Stepwise redesign of an antibody Fv against the RNA-binding protein EIF1AD from Bemisia tabaci

The surface that the binder covers on its target, the probable RNA-binding protein EIF1AD from Bemisia tabaci, combines a greasy patch on neighboring strands with exposed lysines and a helix rich in acidic residues. The binder is an antibody Fv, with heavy chain H: and light chain L:. Structures and binding outcomes alike are computed here; none is measured.

Target sequence: MTEPTAEQKIVKILSGKGNYLHEAELPDKTKFLISMPSKFRRNVWIKNGDFVIVDPIKEGNKVKGEISKVLTKDYIKYLRTANCWPEEFDEVKNEVSNRPPIEDSYSSSSSSDSE
Starting design: VH: EVQLVESGGGLVQPGGSLRLSCAASGFTISDFSMHWVRQAPGKGLEWVASINPLFDILSYADSVKGRFTISADTSKNTAYLQMNSLRAEDTAVYYCARNLNTPFAYWGQGTLVTVSS VL: DIQMTQSPSSLSASVGDRVTITCRASQSIDIYLAWYQQKPGKAPKLLIYSSRRLRSGVPSRFSGSRSGTDFTLTISSLQPEDFATYYCQQYDYSPTTFGQGTKVEIK

Backbone model:
């Protein structure tokens, strides 16, 4: 497990777009399209809400980043310990609401992570 | 300490051009998104443009698309707003802003742009 | 674009009053709402982000809350330095948009 370089950023996966493309979000809510390199395709599963490390693609028109690493829960714990985790993605206890909880909410996360 | 200093405002005729600068200190602008927000006299706040210099992600308000260009020079730690085809409704104080881990945590003091014959 | 409707547009209050300002989003923005204070001739100052989190250094008399798409800024006991204009901002969707502002004036 390695820390992001100065030119790499951690982003959150919002949705798949087919053909190994994903919409992703920077900590400041900036959204952009990223690609998954072929070396990850058969070995890595990505779902909405997962986190990845990306490299910029400055010459790209539509696709602005490329996935360098897919972050498992253990990798995220490592990054928190290394003080490399963006606080913006730490949403625990961000919300106290006096409206009723959404009763039909279900966790869609399968806990199967690759390393 | 984080500081943002805008410059380049002034009086310009309709159809004219003006370039605003936002000199940043206390941080490296390639690490953050930089933003321009304007406020017409006696009016509210309106977002104008944003740049993420690392990923080269640019965005613009519909009211300025095709007329304004945001850019950054990381060697000078400075963001720019090139304003072309200026209109009277572009008259405003223009603020430069940077996010922290949230929206616009740091602001400059603003620079006034007046578009008038 | 997401419209942010602030109310009231202005209010008059005395020192010590409890003041409540409301901001309504035209669609869901989750928790991603900020509140700013602006005094004449000055840049806006971030008070609250993520609907209810106080920025470091902001007095605890300021608080934020959320109910669906309705967001509230409360000043529990108004101080003389709190007379200003307040803006909400959604930052969930591009373009980021601001409310029209609420001017808090001395009675």
């Amino acid at each position: 497990m390695t820390e992001p370089t100065a030119e790499q950023k951690i982003v959150k996966i919002l949705s798949g777009k087919g053909n190994y493309l994903h919409e992703a979000e920077l900590p400041d809510k900036t959204k952009f399209l990223i690609s998954m390199p072929s070396k990850f395709r058969r070995n890595v599963w990505i779902k909405n809400g997962d986190f990845v490390i990306v490299d910029p693609i400055k010459e790209g028109n539509k696709v602005k980043g490329e996935i360098s690493k897919v972050l498992t829960k253990d990798y995220i714990k490592y990054l928190r310990t290394a003080n490399c985790w963006p606080e913006e993605f730490d949403e625990v206890k961000n919300e106290v609401s006096n409206r009723p909880p959404i009763e039909d909410s279900y966790s869609s996360s399968s806990s199967s992570d690759s390393e | 300490e984080v500081q943002l200093v805008e410059s380049g405002g002034g009086l310009v005729q309709p159809g004219g051009s003006l370039r605003l600068s936002c000199a940043a200190s206390g941080f490296t602008i390639s690490d953050f998104s930089m933003h321009w927000v304007r406020q017409a006299p006696g009016k509210g706040l309106e977002w104008v443009a944003s740049i993420n210099p690392l990923f080269d992600i640019l965005s613009y308000a519909d009211s300025v698309k095709g007329r304004f260009t945001i850019s950054a020079d990381t060697s000078k730690n400075t963001a720019y707003l090139q304003m072309n085809s200026l209109r009277a409704e572009d008259t405003a104080v223009y603020y430069c802003a940077r996010n922290l881990n949230t929206p616009f945590a740091y602001w400059g003091q603003g620079t006034l742009v007046t578009v008038s014959s | 674009d997401i419209q942010m409707t602030q109310s009231p547009s202005s209010l008059s209050a005395s020192v010590g009053d409890r003041v409540t300002i409301t901001c309504r989003a035209s669609q869901s923005i989750d928790i991603y709402l900020a509140w700013y204070q602006q005094k004449p001739g000055k840049a806006p100052k971030l008070l609250i982000y993520s609907s209810r989190r106080l920025r470091s250094g902001v007095p605890s008399r300021f608080s934020g809350s959320r109910s669906g798409t309705d967001f509230t800024l409360t000043i529990s006991s108004l101080q003389p330095e709190d007379f200003a204009t307040y803006y909400c901002q959604q930052y969930d969707y591009s373009p980021t948009t601001f409310g029209q502002g609420t001017k808090v004036e001395i009675k």

Residues are numbered sequentially along each chain, and those without a chain prefix belong to the target. In the starting model, H:F55 and H:L54 in CDR-H2 cover the greasy patch: H:F55 lies against K9, L26, F32, V54 and P56, and H:L54 against E7, K9 and P56. H:I57 sits beside T30, F32 and K64. H:S33 hydrogen-bonds to D28, and H:N101 in CDR-H3 reaches E87 and E88 on the helix. On the light chain, L:Y32 and L:Y91 rest on K29, L:D92 forms a salt bridge with the same lysine, and L:R52 hydrogen-bonds to the backbone of N94. This design is the first reference, and each step modifies the reference current at that point.

The first step makes the swap L:R53G in CDR-L2. Its outcome for engagement of the target is predicted to be a loss, so the reference stays. The arginine has no lasting contact with the target, and neither does the glycine. The modelled pose moves, and the hydrogen bond from H:N101 to E87 disappears. Removing a positive charge near an acidic surface may contribute, but the contacts do not settle the cause.

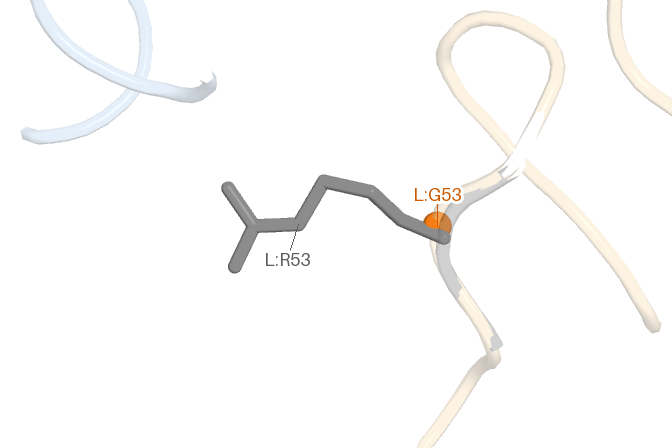
Close-up of L:R53G, with the old side chain in gray and the new one in orange; no target residue is close enough to be drawn. These views use one predicted model apiece and draw its polar contacts as dashes; the text goes by what most predictions agree on, which may be fewer bonds.

The next step makes the swap H:N52T in CDR-H2. Upon this swap, the complex with the target is predicted to form more readily, and H:T52 enters the reference. The asparagine only grazes L26; the threonine makes similarly light contact with L26 and T30. The pose moves and the H:N101 hydrogen bond to E87 is again lost, so that loss alone need not be harmful. Threonine's methyl group may suit the edge of a greasy patch better than a fully polar amide, though such slight contacts explain little.

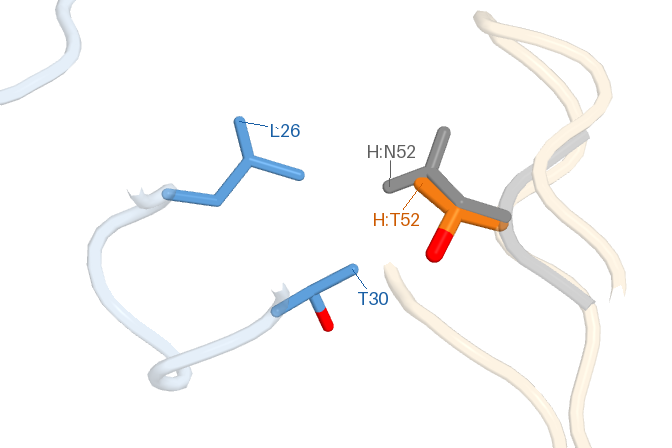
Close-up of H:N52T, with target residues L26 and T30.

The swap L:Y32K in CDR-L1 follows. With it, the binder–target complex shows impaired predicted binding, and the reference is kept. The tyrosine lies against K29. The lysine gives up that contact and forms a salt bridge with E91 instead, while H:Y106 gains a contact with E115 in the shifted pose. A plausible reason is that a second positive charge is less welcome near K29 than an aromatic ring, and the new salt bridge does not make up for it.

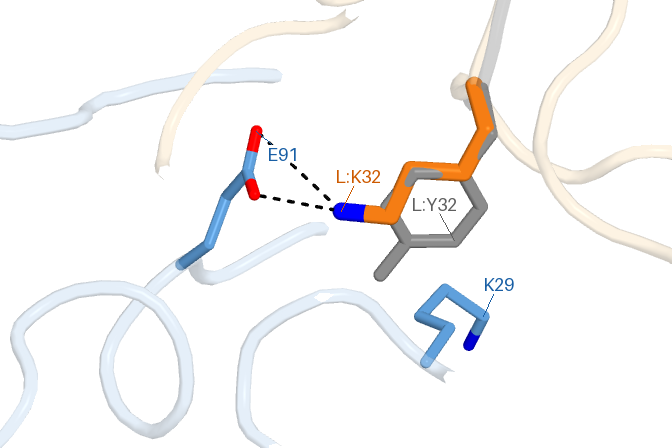
Close-up of L:Y32K, with target residues K29 and E91.

Next comes H:F55N in CDR-H2. Carrying this swap, the binder is expected to attach to the target far less firmly, and the reference remains. The phenylalanine is surrounded by K9, L26, F32, V54, P56 and K64. With asparagine, the model gives no dependable placement, so no replacement contacts can be read. The likely reason is that a small polar side chain cannot fill the greasy space that the ring occupies.

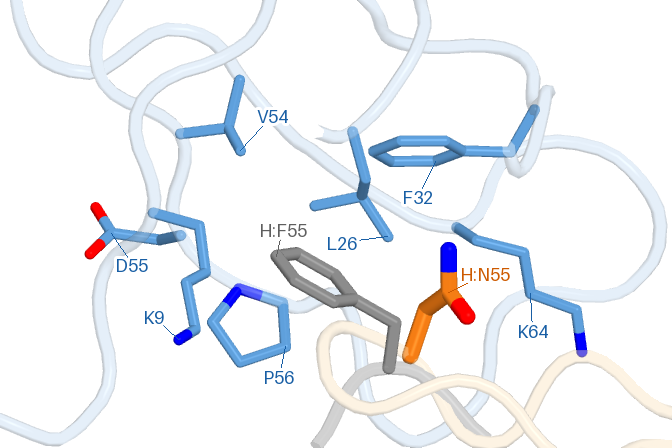
Close-up of H:F55N, with target residues K9, L26, F32, V54, D55, P56 and K64.

The swap L:R52S is made in CDR-L2. With it in place, recognition of the target is predicted to continue about unaltered, and the reference does not change. In this reference the arginine leans on E95; the serine has no lasting contact, and the pose shifts. The arginine's contact therefore seems to contribute little, perhaps because it lies at the margin of the interface.

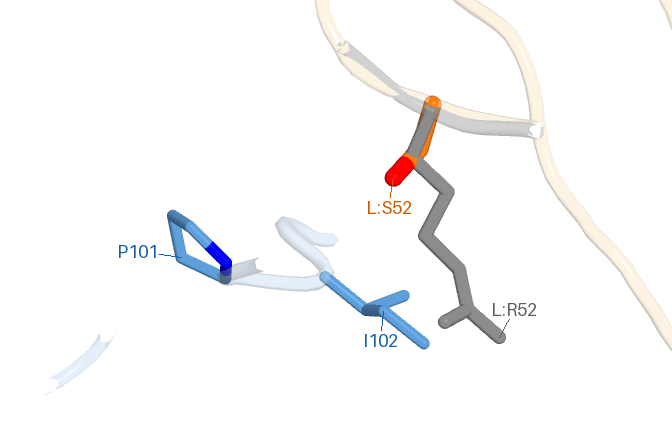
Close-up of L:R52S, with target residues P101 and I102.

The following step makes the swap H:N101K in CDR-H3. Its outcome for engagement of the target is predicted to be an improvement, and H:K101 joins the reference. The asparagine touches only E88. The lysine lies against both E87 and E88, forms a salt bridge with E87, and hydrogen-bonds to E88 through its own backbone. In the shifted pose, L:R53 also gains a salt bridge with E91. The inference is simple: a positive side chain suits this acidic helix better than a neutral one.

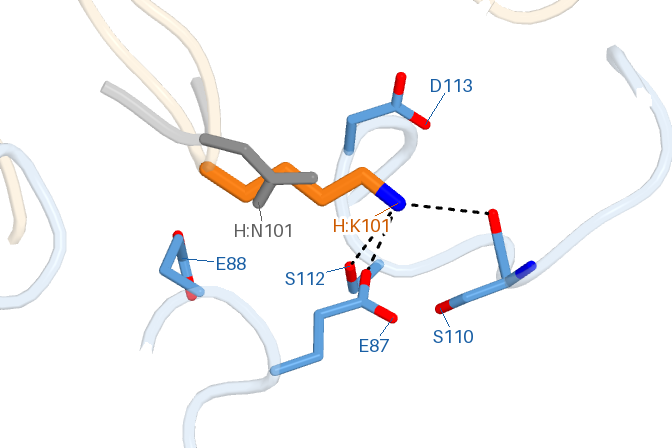
Close-up of H:N101K, with target residues E87, E88, S110, S112 and D113.

Three swaps are now made together: H:F55Y in CDR-H2, L:I31F in CDR-L1 and L:S56Y in CDR-L2. Upon these swaps, the complex with the target is predicted to form much less readily, and the reference stands. Beforehand, H:F55 covers K9, F32, V54 and P56, L:I31 touches E91 and K93, and L:S56 has no lasting contact. Afterwards none of the three has a reliable modelled position. Tyrosine's added hydroxyl may be unwelcome in the greasy patch, but the step cannot separate the three swaps.

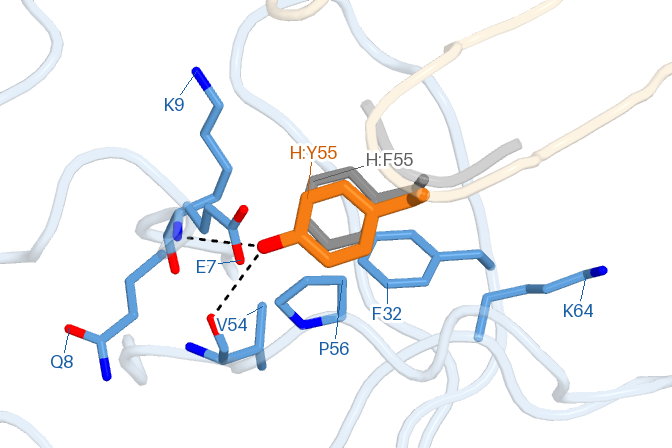
Close-up of H:F55Y, with target residues E7, Q8, K9, F32, V54, P56 and K64.

L:Y49D, in the light-chain framework, is next. Following this swap, the binder–target complex shows impaired predicted binding, and the reference is retained. The tyrosine just reaches E91, while the aspartate has no lasting contact and the pose moves. A negative charge brought near acidic E91 is a reasonable explanation, although the original contact is slight.

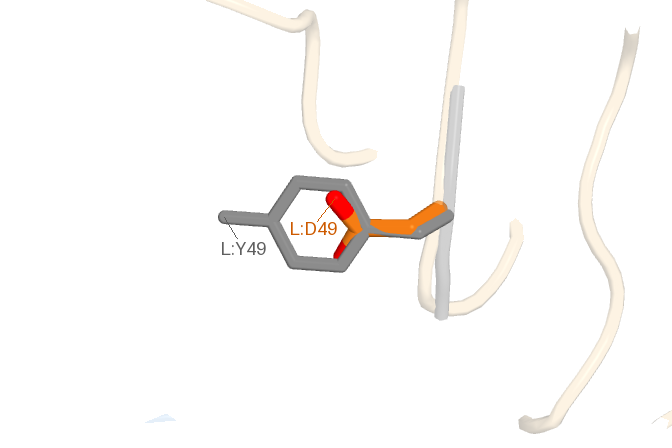
Close-up of L:Y49D; no target residue is close enough to be drawn.

The swap L:I31R is tried in CDR-L1. Carrying it, the binder is expected to attach to the target with about equal firmness, so the reference is unchanged. The isoleucine sits against E91 and K93; the arginine moves to V92, and L:D30 loses both its packing and its salt bridge with K93. Having exchanged one modest set of contacts for another, the position appears tolerant of a change in size and charge.

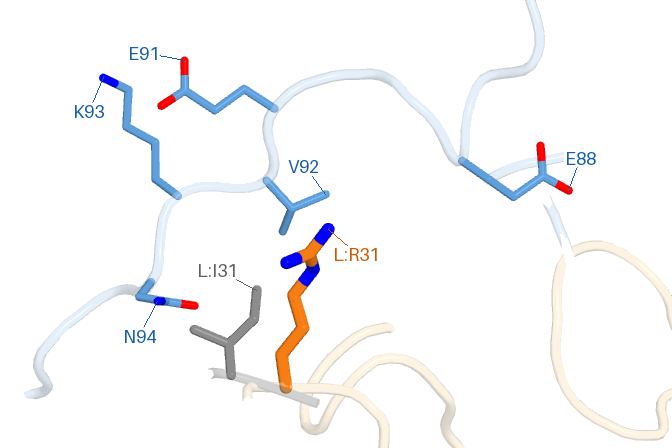
Close-up of L:I31R, with target residues E88, E91, V92, K93 and N94.

Another combined step brings H:F55V in CDR-H2, H:L100E in CDR-H3 and L:R52L in CDR-L2. With all three made, recognition of the target is predicted to deteriorate severely, and the reference is kept. H:F55 again covers K9, F32, V54 and P56, whereas H:L100 only brushes D28 and E88, and L:R52 only brushes N94. The altered side chains have no trustworthy placement. Valine's smaller bulk and glutamate's charge beside acidic residues are both possible causes, and their shares cannot be divided.

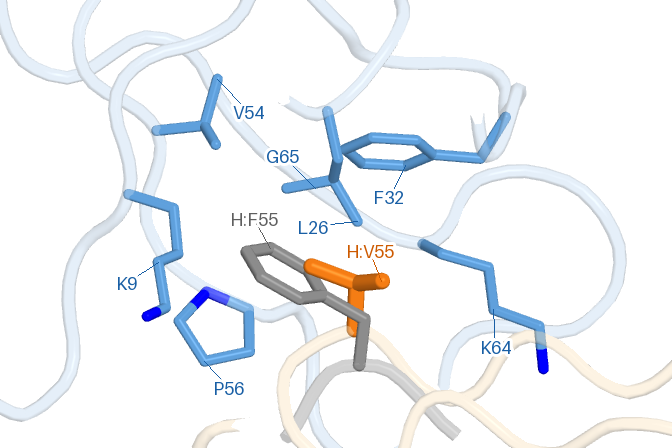
Close-up of H:F55V, with target residues K9, L26, F32, V54, P56, K64 and G65.

The next step combines H:S33T in CDR-H1, H:D56N in CDR-H2 and H:L100F in CDR-H3. The outcome of these swaps for engagement of the target is predicted to be an improvement, and all three enter the reference. H:T33 keeps the hydrogen bond to D28. H:N56 keeps its backbone hydrogen bond to K64 but lacks the salt bridge that the aspartate made. H:F100 now lies against D113, and L:I31 loses its contact with E91 as the pose shifts. The larger aromatic surface at H:100 may help, but no single swap can be credited.

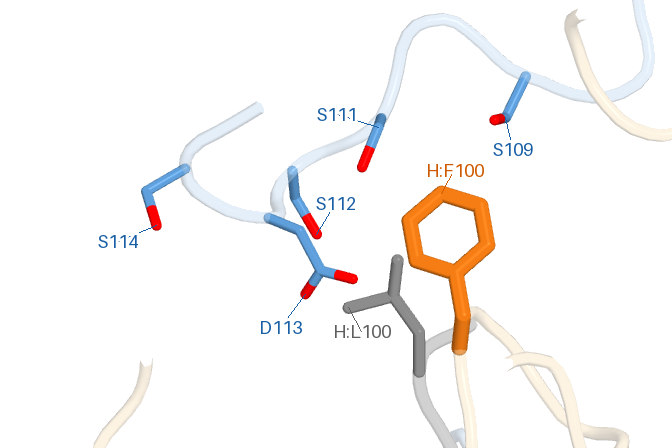
Close-up of H:L100F, with target residues S109, S111, S112, D113 and S114.

H:G26S in CDR-H1, H:L54F in CDR-H2 and H:K101R in CDR-H3 are then made together. Upon these swaps, the complex with the target is predicted to form about as readily, and the reference stays. Position H:26 lacks lasting contact before and after. H:F54 keeps the leucine's contacts with E7, K9 and P56 and adds Q8; H:R101 keeps the salt bridge with E87 and the contact with E88. H:F55 also regains L26. The similar result fits the conserved greasy character at H:54 and positive charge at H:101, though opposing effects could be hidden.

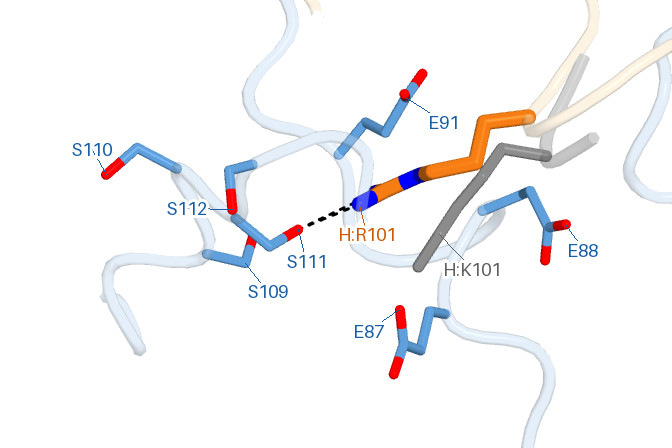
Close-up of H:K101R, with target residues E87, E88, E91, S109, S110, S111 and S112.

The swap L:R52S returns, now in the updated reference. Following it, the binder–target complex shows essentially unchanged predicted binding, and the reference is not replaced. The arginine lightly touches V92 and Y106; the serine instead hydrogen-bonds to N94. One small polar contact probably stands in for weak ones, in keeping with the earlier result at this position.

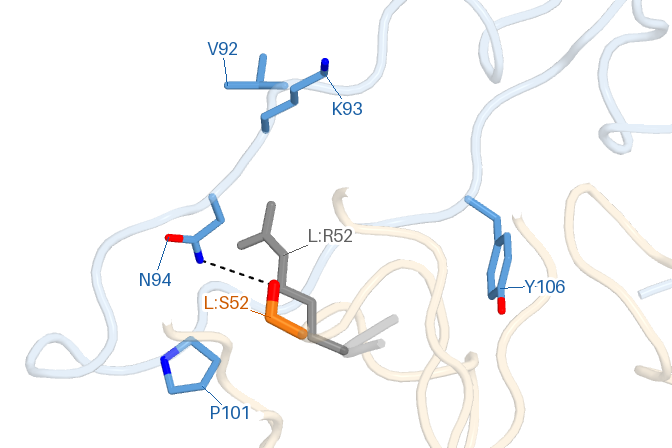
Close-up of L:R52S, with target residues V92, K93, N94, P101 and Y106.

H:I29L is made in CDR-H1. Carrying this swap, the binder is expected to attach to the target with about equal firmness, and the reference holds. Neither side chain has a lasting contact with the target, although the pose shifts. Leucine and isoleucine are similar in size and greasiness, which fits the small effect.

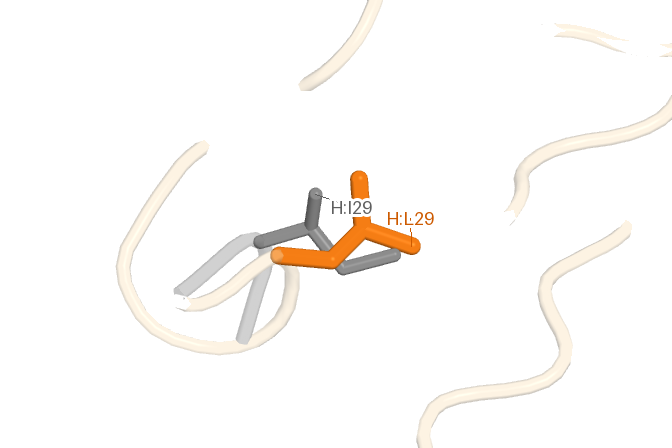
Close-up of H:I29L; no target residue is close enough to be drawn.

The last step makes the swap L:Y91S in CDR-L3. With serine here, recognition of the target is predicted to continue about unaltered, and the reference stays. The tyrosine rests on K29, which the serine hardly reaches. In the shifted pose, L:D92 packs against K29, L:R52 forms a salt bridge with E95, and L:I31 exchanges K93 for E91, while H:K101 loses its packing against E87. The gains elsewhere may offset the lost aromatic contact.

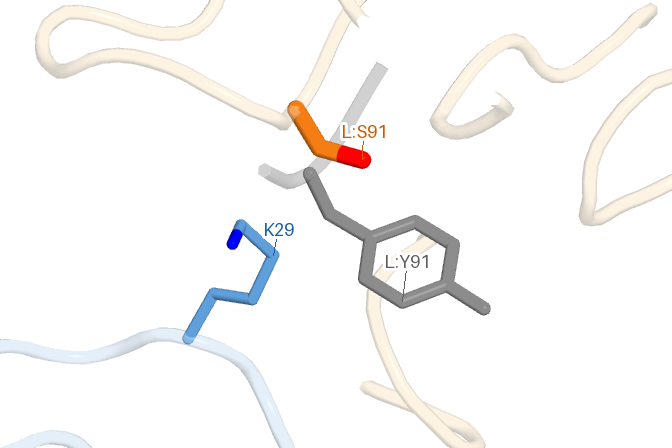
Close-up of L:Y91S, with target residue K29.

The best design overall is therefore the reference carrying H:S33T, H:N52T, H:D56N, H:L100F and H:N101K. It is predicted to bind far better than the starting design, and its modelled interface is confident.

Final design: VH: EVQLVESGGGLVQPGGSLRLSCAASGFTISDFTMHWVRQAPGKGLEWVASITPLFNILSYADSVKGRFTISADTSKNTAYLQMNSLRAEDTAVYYCARNFKTPFAYWGQGTLVTVSS VL: DIQMTQSPSSLSASVGDRVTITCRASQSIDIYLAWYQQKPGKAPKLLIYSSRRLRSGVPSRFSGSRSGTDFTLTISSLQPEDFATYYCQQYDYSPTTFGQGTKVEIK

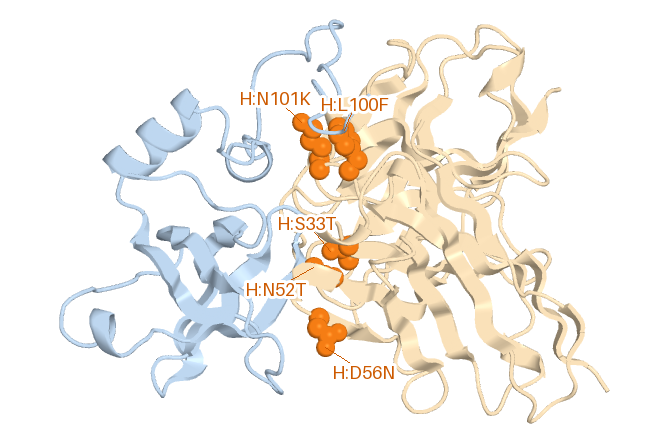
The whole final complex, with the target in pale blue, the binder in pale orange, and the side chains that differ from the start shown as orange spheres.

Taken together, the predictions favor a binder that fills the greasy patch of K9, F32, V54 and P56 with a phenylalanine at H:55. Asparagine there is strongly disfavored on its own; tyrosine and valine appear only in failing combinations, so their separate effects remain uncertain. A greasy side chain at H:54 and H:I57 complete this part of the interface, though H:I57 is never varied.

Facing E87 and E88, the predictions favor a positive side chain at H:101: lysine improves on asparagine, and arginine is tolerated within a combined step. Near D113, an aromatic residue at H:100 is promising but not proven alone, and glutamate there is suspect. Threonine is favored at H:52, and a hydrogen-bonding residue at H:33 keeps its link to D28.

Around K29, the predictions favor tyrosine over lysine at L:32, while L:91 tolerates serine. L:D92 pairs with K29 and is untested. Near E91, it seems wise to keep L:R53, which forms a salt bridge with it in the final model, and to avoid a negative charge at L:49. L:52 can be arginine or serine with little predicted effect, which leaves it free for other design needs.